Substitutions in a minibinder against a putative 3-methyladenine DNA glycosylase

The starting design was a three-helix minibinder of 71 residues, modelled against a surface made largely of loops on the putative 3-methyladenine DNA glycosylase of a Thermoplasmata archaeon. All structures and binding outcomes described here were computed predictions, and none was measured experimentally.

Target sequence: MGRAFFDRPTRRVARELLGTTCWVRGEAGVRSVRIVETEAYVRADPANHAYRGPTRRNRSMFERPGTLYVYRIHQVVCANVVTRPGEAVLLRSGAPLGGLEGSGSGPGRLCRLLGLTLHDDGVDTARGSRIGFASGPDRVGRIRVGPRVGISRATERRLRYLVDGDRAVSRPRRPRAPT

Starting binder sequence: DVLERFLEYWEYVQEKLAEYSSEKQIEFYRRLVEKNPDIDPDDSKNDPGYEEKVDSFLEILKKSLKEFISQ

Predicted structure:
């Protein structure tokens, strides 16, 4: 996937990343997953880290389309891919490929499965040298749209996209029903 | 309040920058971060000095846009 794929409306990119392969070249070879769950972070969105403009911490969100923005919250590493300045798609879940062992169900687990760390912040995936996205089979199945997970503002907005029924999709814990 | 004025101006900046190429927009943002590496408007509104930080960032944003447009 080159620059032109990412330089599009963020909601469209979030949807079309489903079914694509995200790959990472490491010392022991290439790790790859099929992306099955994403979230869009758009302009004028209080849940977006860039809502109040660029800072040293979020500067990668204002780089070229296809740039990774990687951050940590409470020991969970999350990877996002930039689409437009201040907009990005969170990679939430991926199904392991090529015999890769482990779970990619959730943004932290996905990063651990791929070996993504804070050192990958700012990497340009549109160049595809060490980290990139490739077309997968176009048969992604039914796509569902819903509210985003783990945010405290704009919680009603339906900006989470997932492949319905895919076992790799994250399953946020349901609150226990009051007894 | 200062956050509302900041957010209105920030929206104006984004609308104005959309008139320019992606490369020019990215250059503006890179320079903005360089000018103000220590200012983060995501600080809690309950922190002492929050409003001053937001107001300082707003002034730098205004100055940066004026310089950018005048080039």
């Amino acid at each position: 996937m080159g620059r032109a794929f990412f330089d599009r409306p963020t909601r469209r990119v979030a949807r079309e990343l489903l079914g694509t392969t995200c790959w990472v070249r490491g010392e022991a070879g290439v790790r790859s997953v099929r992306i099955v769950e994403t979230e869009a972070y758009v302009r004028a969105d209080p849940a977006n880290h860039a809502y109040r403009g660029p800072t040293r911490r979020n500067r990668s969100m204002f780089e070229r389309p296809g740039t990774l923005y990687v951050y940590r919250i409470h020991q969970v590493v999350c990877a996002n891919v930039v689409t437009r300045p201040g907009e990005a798609v969170l990679l939430r879940s991926g199904a392991p490929l090529g015999g890769l062992e482990g779970s990619g169900s959730g943004p932290g687990r996905l990063c651990r499965l791929l070996g993504l760390t804070l050192h990958d912040d700012g990497v340009d995936t549109a160049r595809g040298s060490r980290i990139g996205f490739a077309s997968g089979p176009d048969r992604v199945g039914r796509i569902r749209v819903g509210p985003r997970v783990g945010i405290s503002r704009a919680t009603e907005r339906r900006l989470r996209y997932l492949v319905d029924g895919d076992r790799a999709v994250s399953r946020p814990r349901r609150p226990r029903a009051p007894t | 309040d200062v956050l509302e004025r900041f957010l209105e101006y920030w929206e104006y900046v984004q609308e104005k920058l959309a008139e320019y190429s992606s490369e020019k927009q990215i250059e503006f943002y890179r320079r903005l971060v360089e000018k103000n590496p220590d200012i983060d408007p995501d600080d809690s509104k309950n922190d002492p000095g929050y409003e001053e930080k937001v107001d300082s960032f707003l002034e730098i944003l205004k100055k940066s846009l004026k310089e950018f447009i005048s080039q």

Helix 1 of the binder lay along the target loop running from Tyr51 to Pro54. Binder Leu3, Phe6 and Leu7 gathered around target Arg52, with Leu7 also touching Tyr51. Binder Trp10 hydrogen-bonded to the backbone of target Tyr51 and rested on Gly53, Pro54 and Phe62. Further along, binder Glu11 formed a salt bridge with target Arg43, and binder Gln14 leaned against the same arginine.

In helix 2, binder Ile26 met target Glu63 and Arg64, binder Tyr29 covered target Phe62 and Pro85, and binder Arg30 formed a salt bridge with target Glu63. Binder Leu32 and Val33 both touched target Pro54. In the following loop, binder Asp40 paired with target Arg57, and binder Pro41 contacted target Arg52. This design was the first baseline, and each mutant was built on the baseline of the time and compared with it.

(1) The glutamine 14 to arginine mutant was assessed against the baseline, and its predicted binding was worse. Both side chains lay against target Arg43 from helix 1, so the substitution brought no new partner. It did put a positive charge beside another, which may explain the decline. Gln14 was retained.

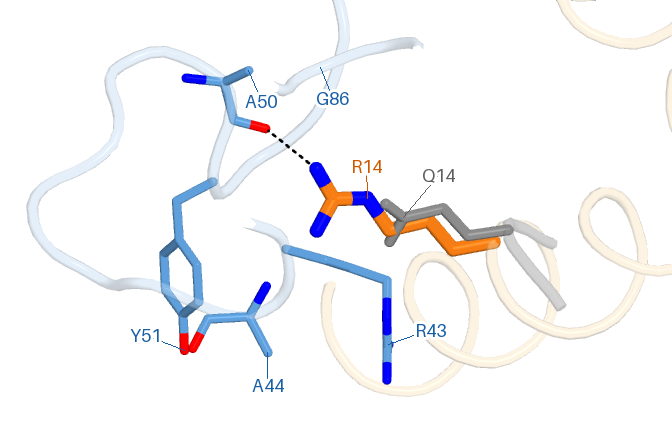
Glutamine 14 to arginine near target Arg43, Ala44 and Tyr51, with the old side chain in gray, the new one in orange and target residues in blue. Each close-up shows one of several predicted models, with close polar atoms joined by dashes; the discussion ignores those that don't recur across predictions.

(2) With aspartate 42 changed to glutamate, the binder was predicted to track the baseline closely. In the loop after helix 2, aspartate had only grazed target His49 and Arg52, and glutamate made similarly marginal contact with target Arg57 and Ile73. Lengthening a loosely engaged side chain while keeping its charge apparently mattered little, and Asp42 stayed.

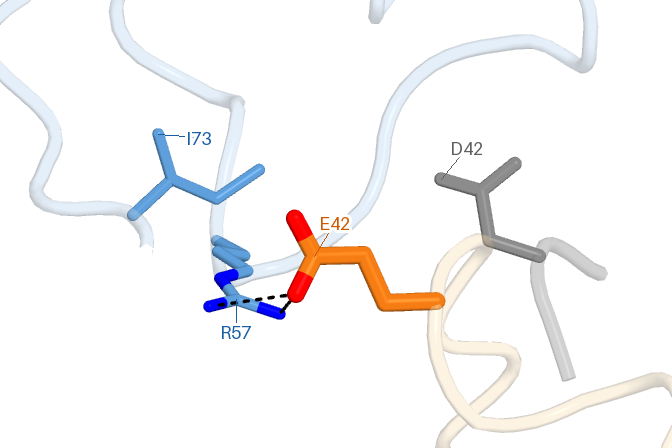
Aspartate 42 to glutamate near target Arg57 and Ile73, with the earlier binder superimposed on the new pose.

(3) According to the model, leucine 7 to isoleucine likely enhanced binding. Leucine had touched target Tyr51 and Arg52, whereas isoleucine rested on Tyr51 alone. Elsewhere, binder Trp10 gained a hydrogen bond to the backbone of target Ala50, and binder Phe57 reached target Pro54. Binder Arg30 no longer sat close to the like charge of target Arg64, although binder Asp40 lost its packing against target Thr55. The differently branched side chain may have let helix 1 settle more favorably on the loop. Ile7 entered the baseline.

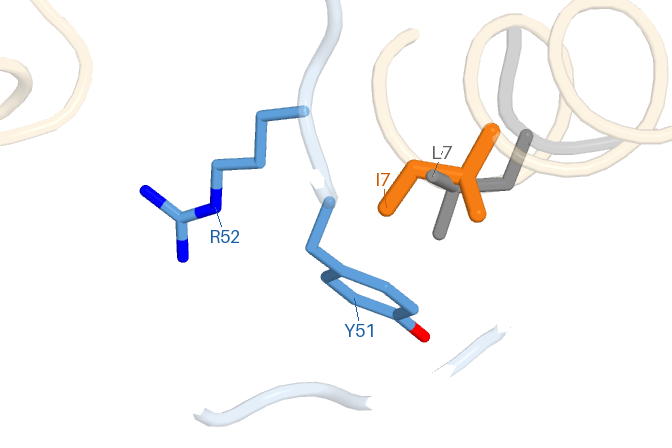
Leucine 7 to isoleucine beside target Tyr51 and Arg52.

(4) The phenylalanine 57 to arginine mutant was compared with the baseline, and its computed binding was better. From helix 3, phenylalanine had leaned on target Pro54, while arginine hydrogen-bonded to the backbone of target Arg52 and Pro54. A long side chain tipped with hydrogen-bond donors suits the exposed carbonyls of a loop, which probably explains the gain even on this arginine-rich surface. Binder Phe6 also made contact with target Arg52, and binder Arg30 again approached target Arg64. Binder Arg57 was carried forward with Ile7.

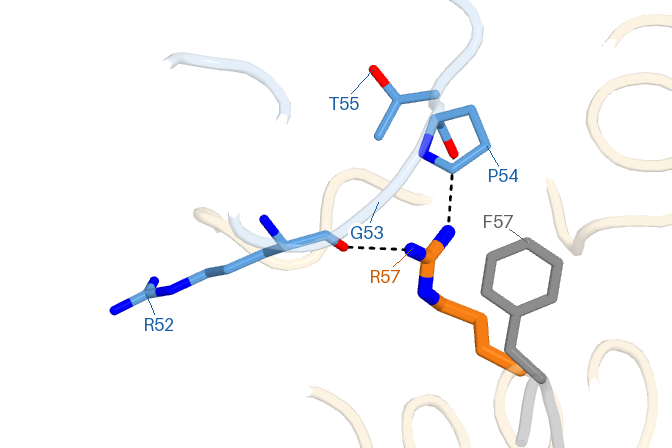
Phenylalanine 57 to arginine beside target Arg52, Gly53, Pro54 and Thr55.

(5) With isoleucine 26 changed to aspartate, the binder was expected to underperform the baseline by a wide margin. Isoleucine had rested against target Glu63 and Arg64, but the mutant could not be placed reliably on the target, so its contacts were unknown. Repulsion from Glu63 and the cost of burying a carboxylate were plausible causes. The substitution was discarded.

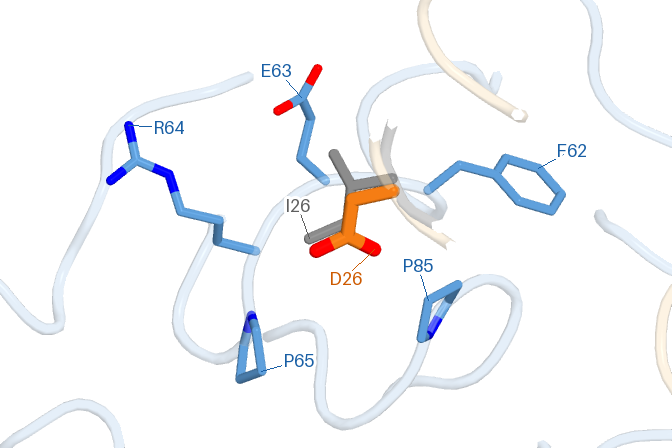
Isoleucine 26 to aspartate near target Glu63, Arg64 and Pro65, with the mutant superimposed on the baseline pose.

(6) The model indicated that alanine 18 to serine likely had no effect on binding. Alanine, late in helix 1, had no consistent contact with the target, and serine only brushed target Arg43. The added hydroxyl seemed too peripheral to find a useful partner, and Ala18 was kept.

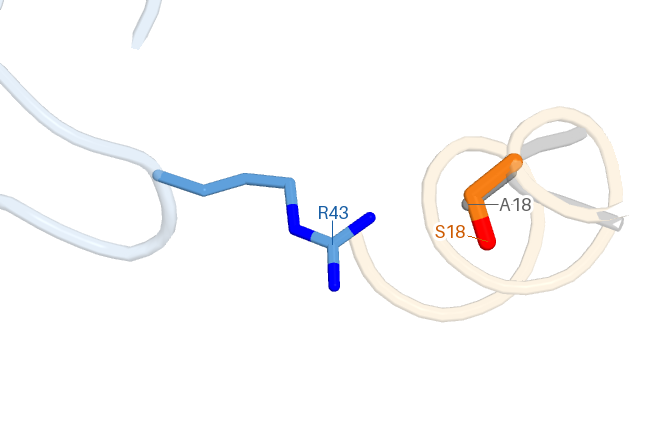
Alanine 18 to serine near target Arg43.

(7) The arginine 30 to aspartate mutant was set against the baseline, and its predicted binding was far worse. Arginine had formed a salt bridge with target Glu63 despite lying near target Arg64. With aspartate, the model found no dependable arrangement of the complex. The charge reversal presumably turned attraction to Glu63 into repulsion, outweighing any relief near Arg64. Arg30 remained.

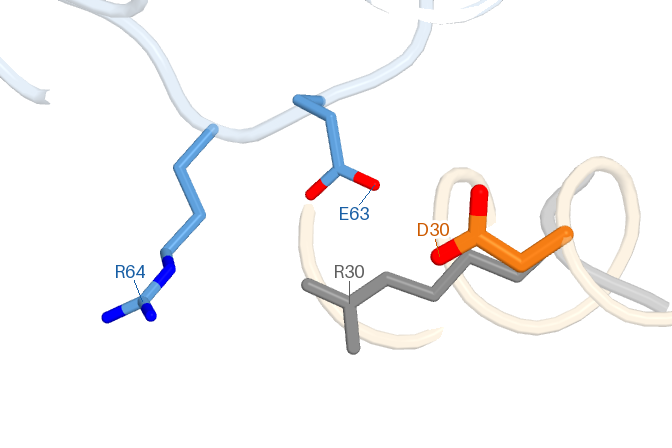
Arginine 30 to aspartate near target Glu63 and Arg64, with the mutant overlaid on the baseline pose.

(8) With glutamate 11 changed to serine, predicted binding stayed about level with the baseline. By this stage the glutamate lay against target Ala44 and no longer showed its original salt bridge to target Arg43. Serine made only glancing contact with Arg43, so the Ala44 contact appeared dispensable. The substitution was not adopted.

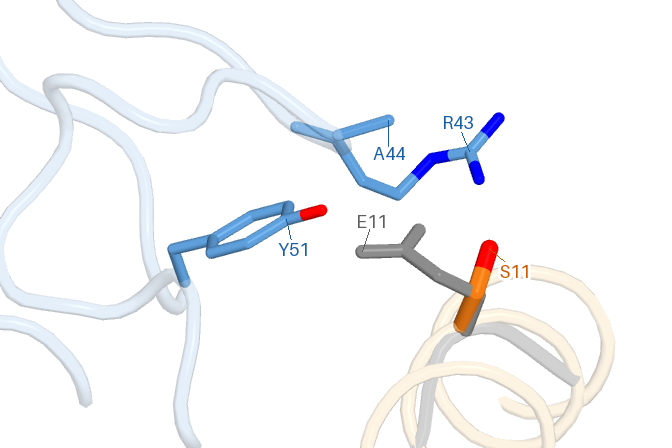
Glutamate 11 to serine near target Arg43, Ala44 and Tyr51.

(9) By the model's account, leucine 32 to phenylalanine likely diminished binding. Either side chain reached target Pro54 from helix 2. In the mutant, however, binder Asn36 lost a hydrogen bond to the backbone of that proline, and binder Phe6 lost contact with target Arg52. The larger, more rigid ring may have disturbed the fit of its neighbors along the loop. Leu32 was retained.

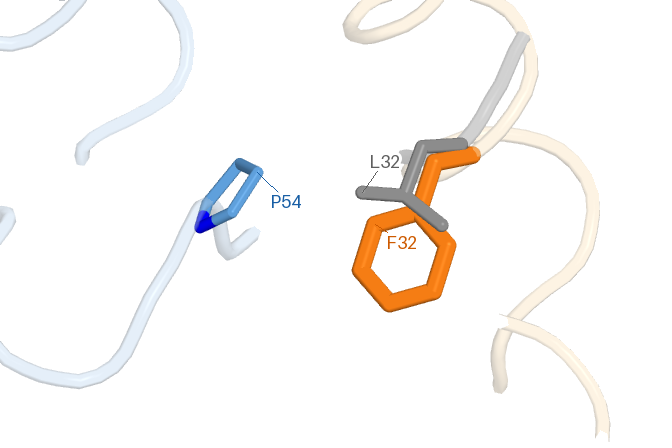
Leucine 32 to phenylalanine beside target Pro54.

(10) The leucine 3 to histidine mutant was evaluated against the baseline, and its modelled binding was equivalent. Leucine had touched target Arg52 from the beginning of helix 1, whereas histidine had no lasting contact with the target. This outlying interaction therefore seemed to contribute little. The baseline kept Leu3.

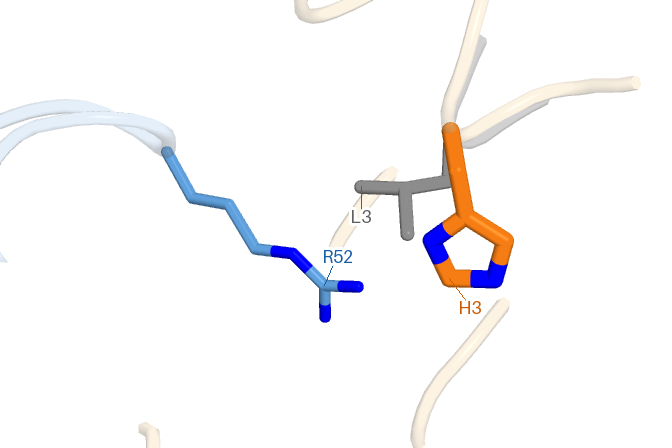
Leucine 3 to histidine near target Arg52.

(11) With isoleucine 7 changed to proline, the binder was predicted to fall far short of the baseline. Proline still touched target Tyr51, but binder Trp10 lost its hydrogen bond to that residue's backbone, and binder Leu3 came away from target Arg52. Proline lacks the amide hydrogen needed for regular helical bonding, so it probably distorted helix 1 and displaced the turns on either side. Ile7 stayed.

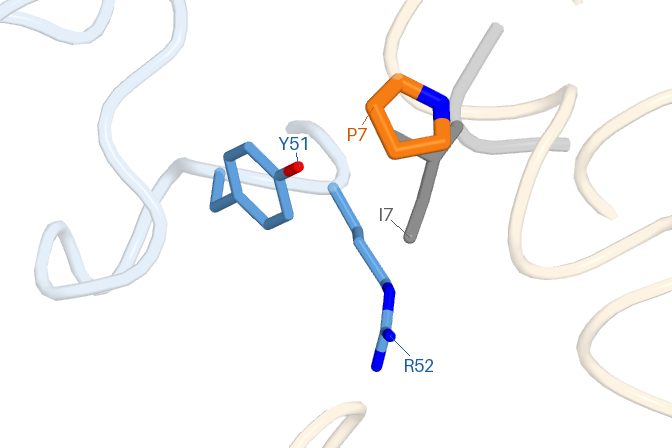
Isoleucine 7 to proline beside target Tyr51 and Arg52.

(12) The model suggested that tryptophan 10 to leucine likely weakened binding. Tryptophan had hydrogen-bonded to the backbone of target Ala50 and Tyr51 while covering Gly53, Pro54 and Phe62. Leucine touched only target Arg52 and Gly53. Binder Tyr29 gained contact with target Pro54, but binder Phe6, Glu11 and Asn36 lost their interactions with target Arg52, Ala44 and Pro54, respectively. Either the missing hydrogen bonds or the reduced coverage could have been responsible. Trp10 was kept.

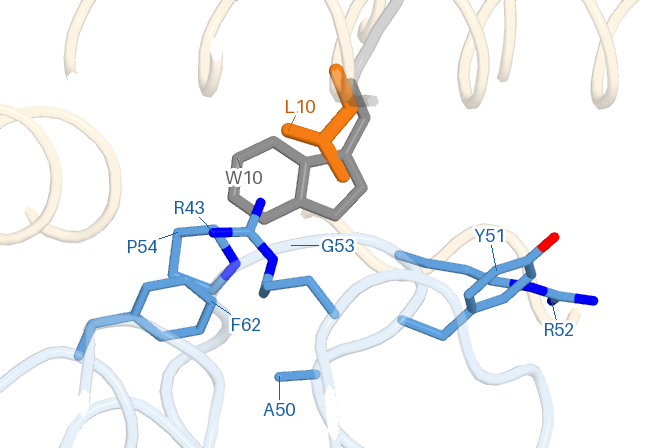
Tryptophan 10 to leucine beside target Ala50 through Pro54 and Phe62.

(13) The tryptophan 10 to phenylalanine mutant was compared with the baseline, and its predicted binding was about the same. Phenylalanine gave up the hydrogen bonds but preserved the packing against target Gly53, Pro54 and Phe62. Taken with the leucine result, this suggested that a broad aromatic face mattered more here than hydrogen bonding. The baseline continued with Trp10.

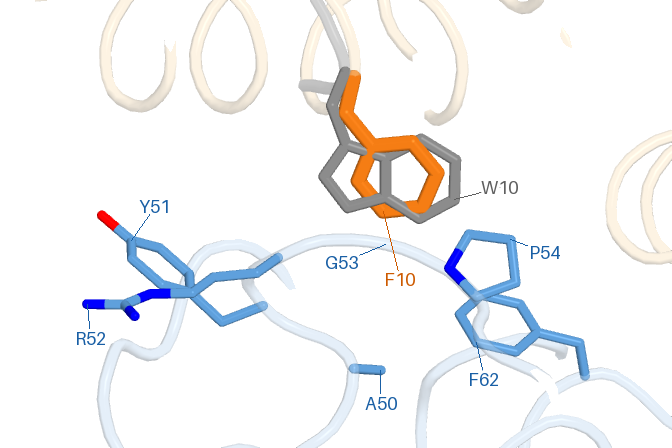
Tryptophan 10 to phenylalanine beside target Tyr51, Gly53, Pro54 and Phe62.

(14) With isoleucine 26 changed to alanine, the binder was expected to outbind the baseline. Alanine maintained contact with target Glu63 and Arg64. Nearby, binder Ser22 gained a hydrogen bond to target Asp7 and contact with Pro65, and binder Glu23 came against target Arg64. The smaller side chain probably let the start of helix 2 approach the target more closely, outweighing a lost contact between binder Phe6 and target Arg52. Ala26 joined the baseline.

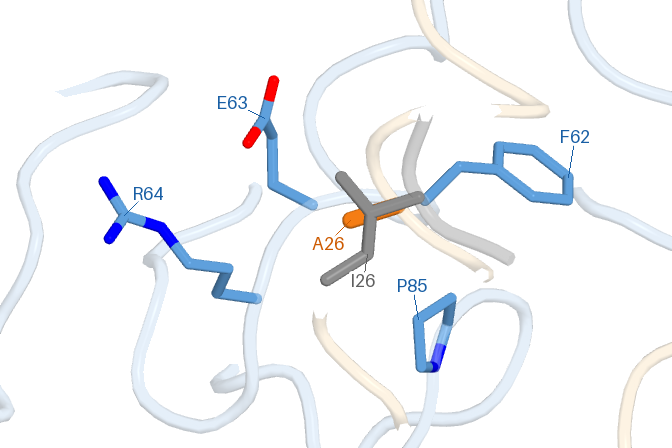
Isoleucine 26 to alanine beside target Phe62, Glu63, Arg64 and Pro85.

(15) According to the model, alanine 26 to tyrosine likely diminished binding severely. Tyrosine touched target Pro65 and Pro85 as well as Glu63 and Arg64, but the contacts just gained by binder Ser22 and Glu23 disappeared. The bulky ring seemed to act as a wedge, enlarging its own footprint while holding the start of helix 2 away. Ala26 was retained.

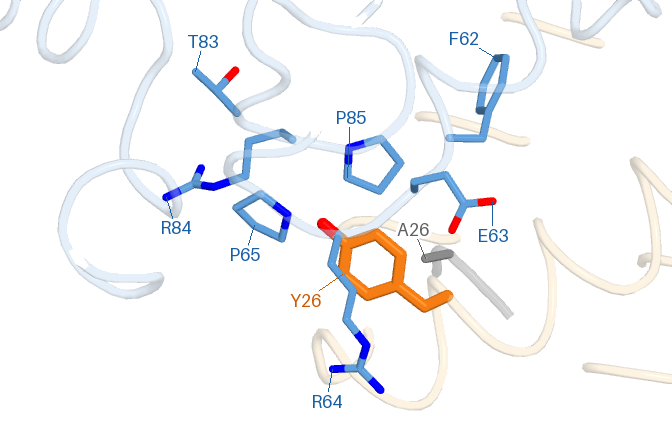
Alanine 26 to tyrosine beside target Glu63, Arg64, Pro65 and Pro85.

The best design overall was mutant 14, which combined leucine 7 to isoleucine, phenylalanine 57 to arginine and isoleucine 26 to alanine. Its predicted binding was far better than that of the starting design, and its interface was modelled with confidence.

Final binder sequence: DVLERFIEYWEYVQEKLAEYSSEKQAEFYRRLVEKNPDIDPDDSKNDPGYEEKVDSRLEILKKSLKEFISQ

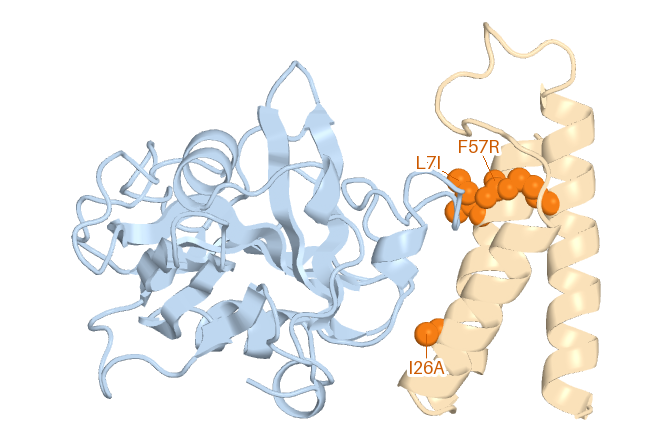
The final complex, with the target in pale blue, the binder in pale orange and the side chains that differ from the starting design as orange spheres.

Overall, the predictions favored a binder that fitted closely against the target's Ala50 to Pro54 loop and its Phe62 to Pro65 segment. Along the loop, they favored isoleucine at binder position 7, an aromatic ring at 10, leucine over phenylalanine at 32, and an arginine at 57 able to hydrogen-bond to the target backbone. Near target Glu63, they favored a small, uncharged alanine at binder position 26 and a salt-bridging arginine at 30. Binder Tyr29 and Val33 also lay in the final interface but were never varied, while the substitutions tried at binder positions 3, 11, 18 and 42 made little difference. The predictions argued against aspartate at binder position 26 or 30, a bulky ring at 26 or 32, leucine at 10, proline at 7, and arginine at 14 beside target Arg43.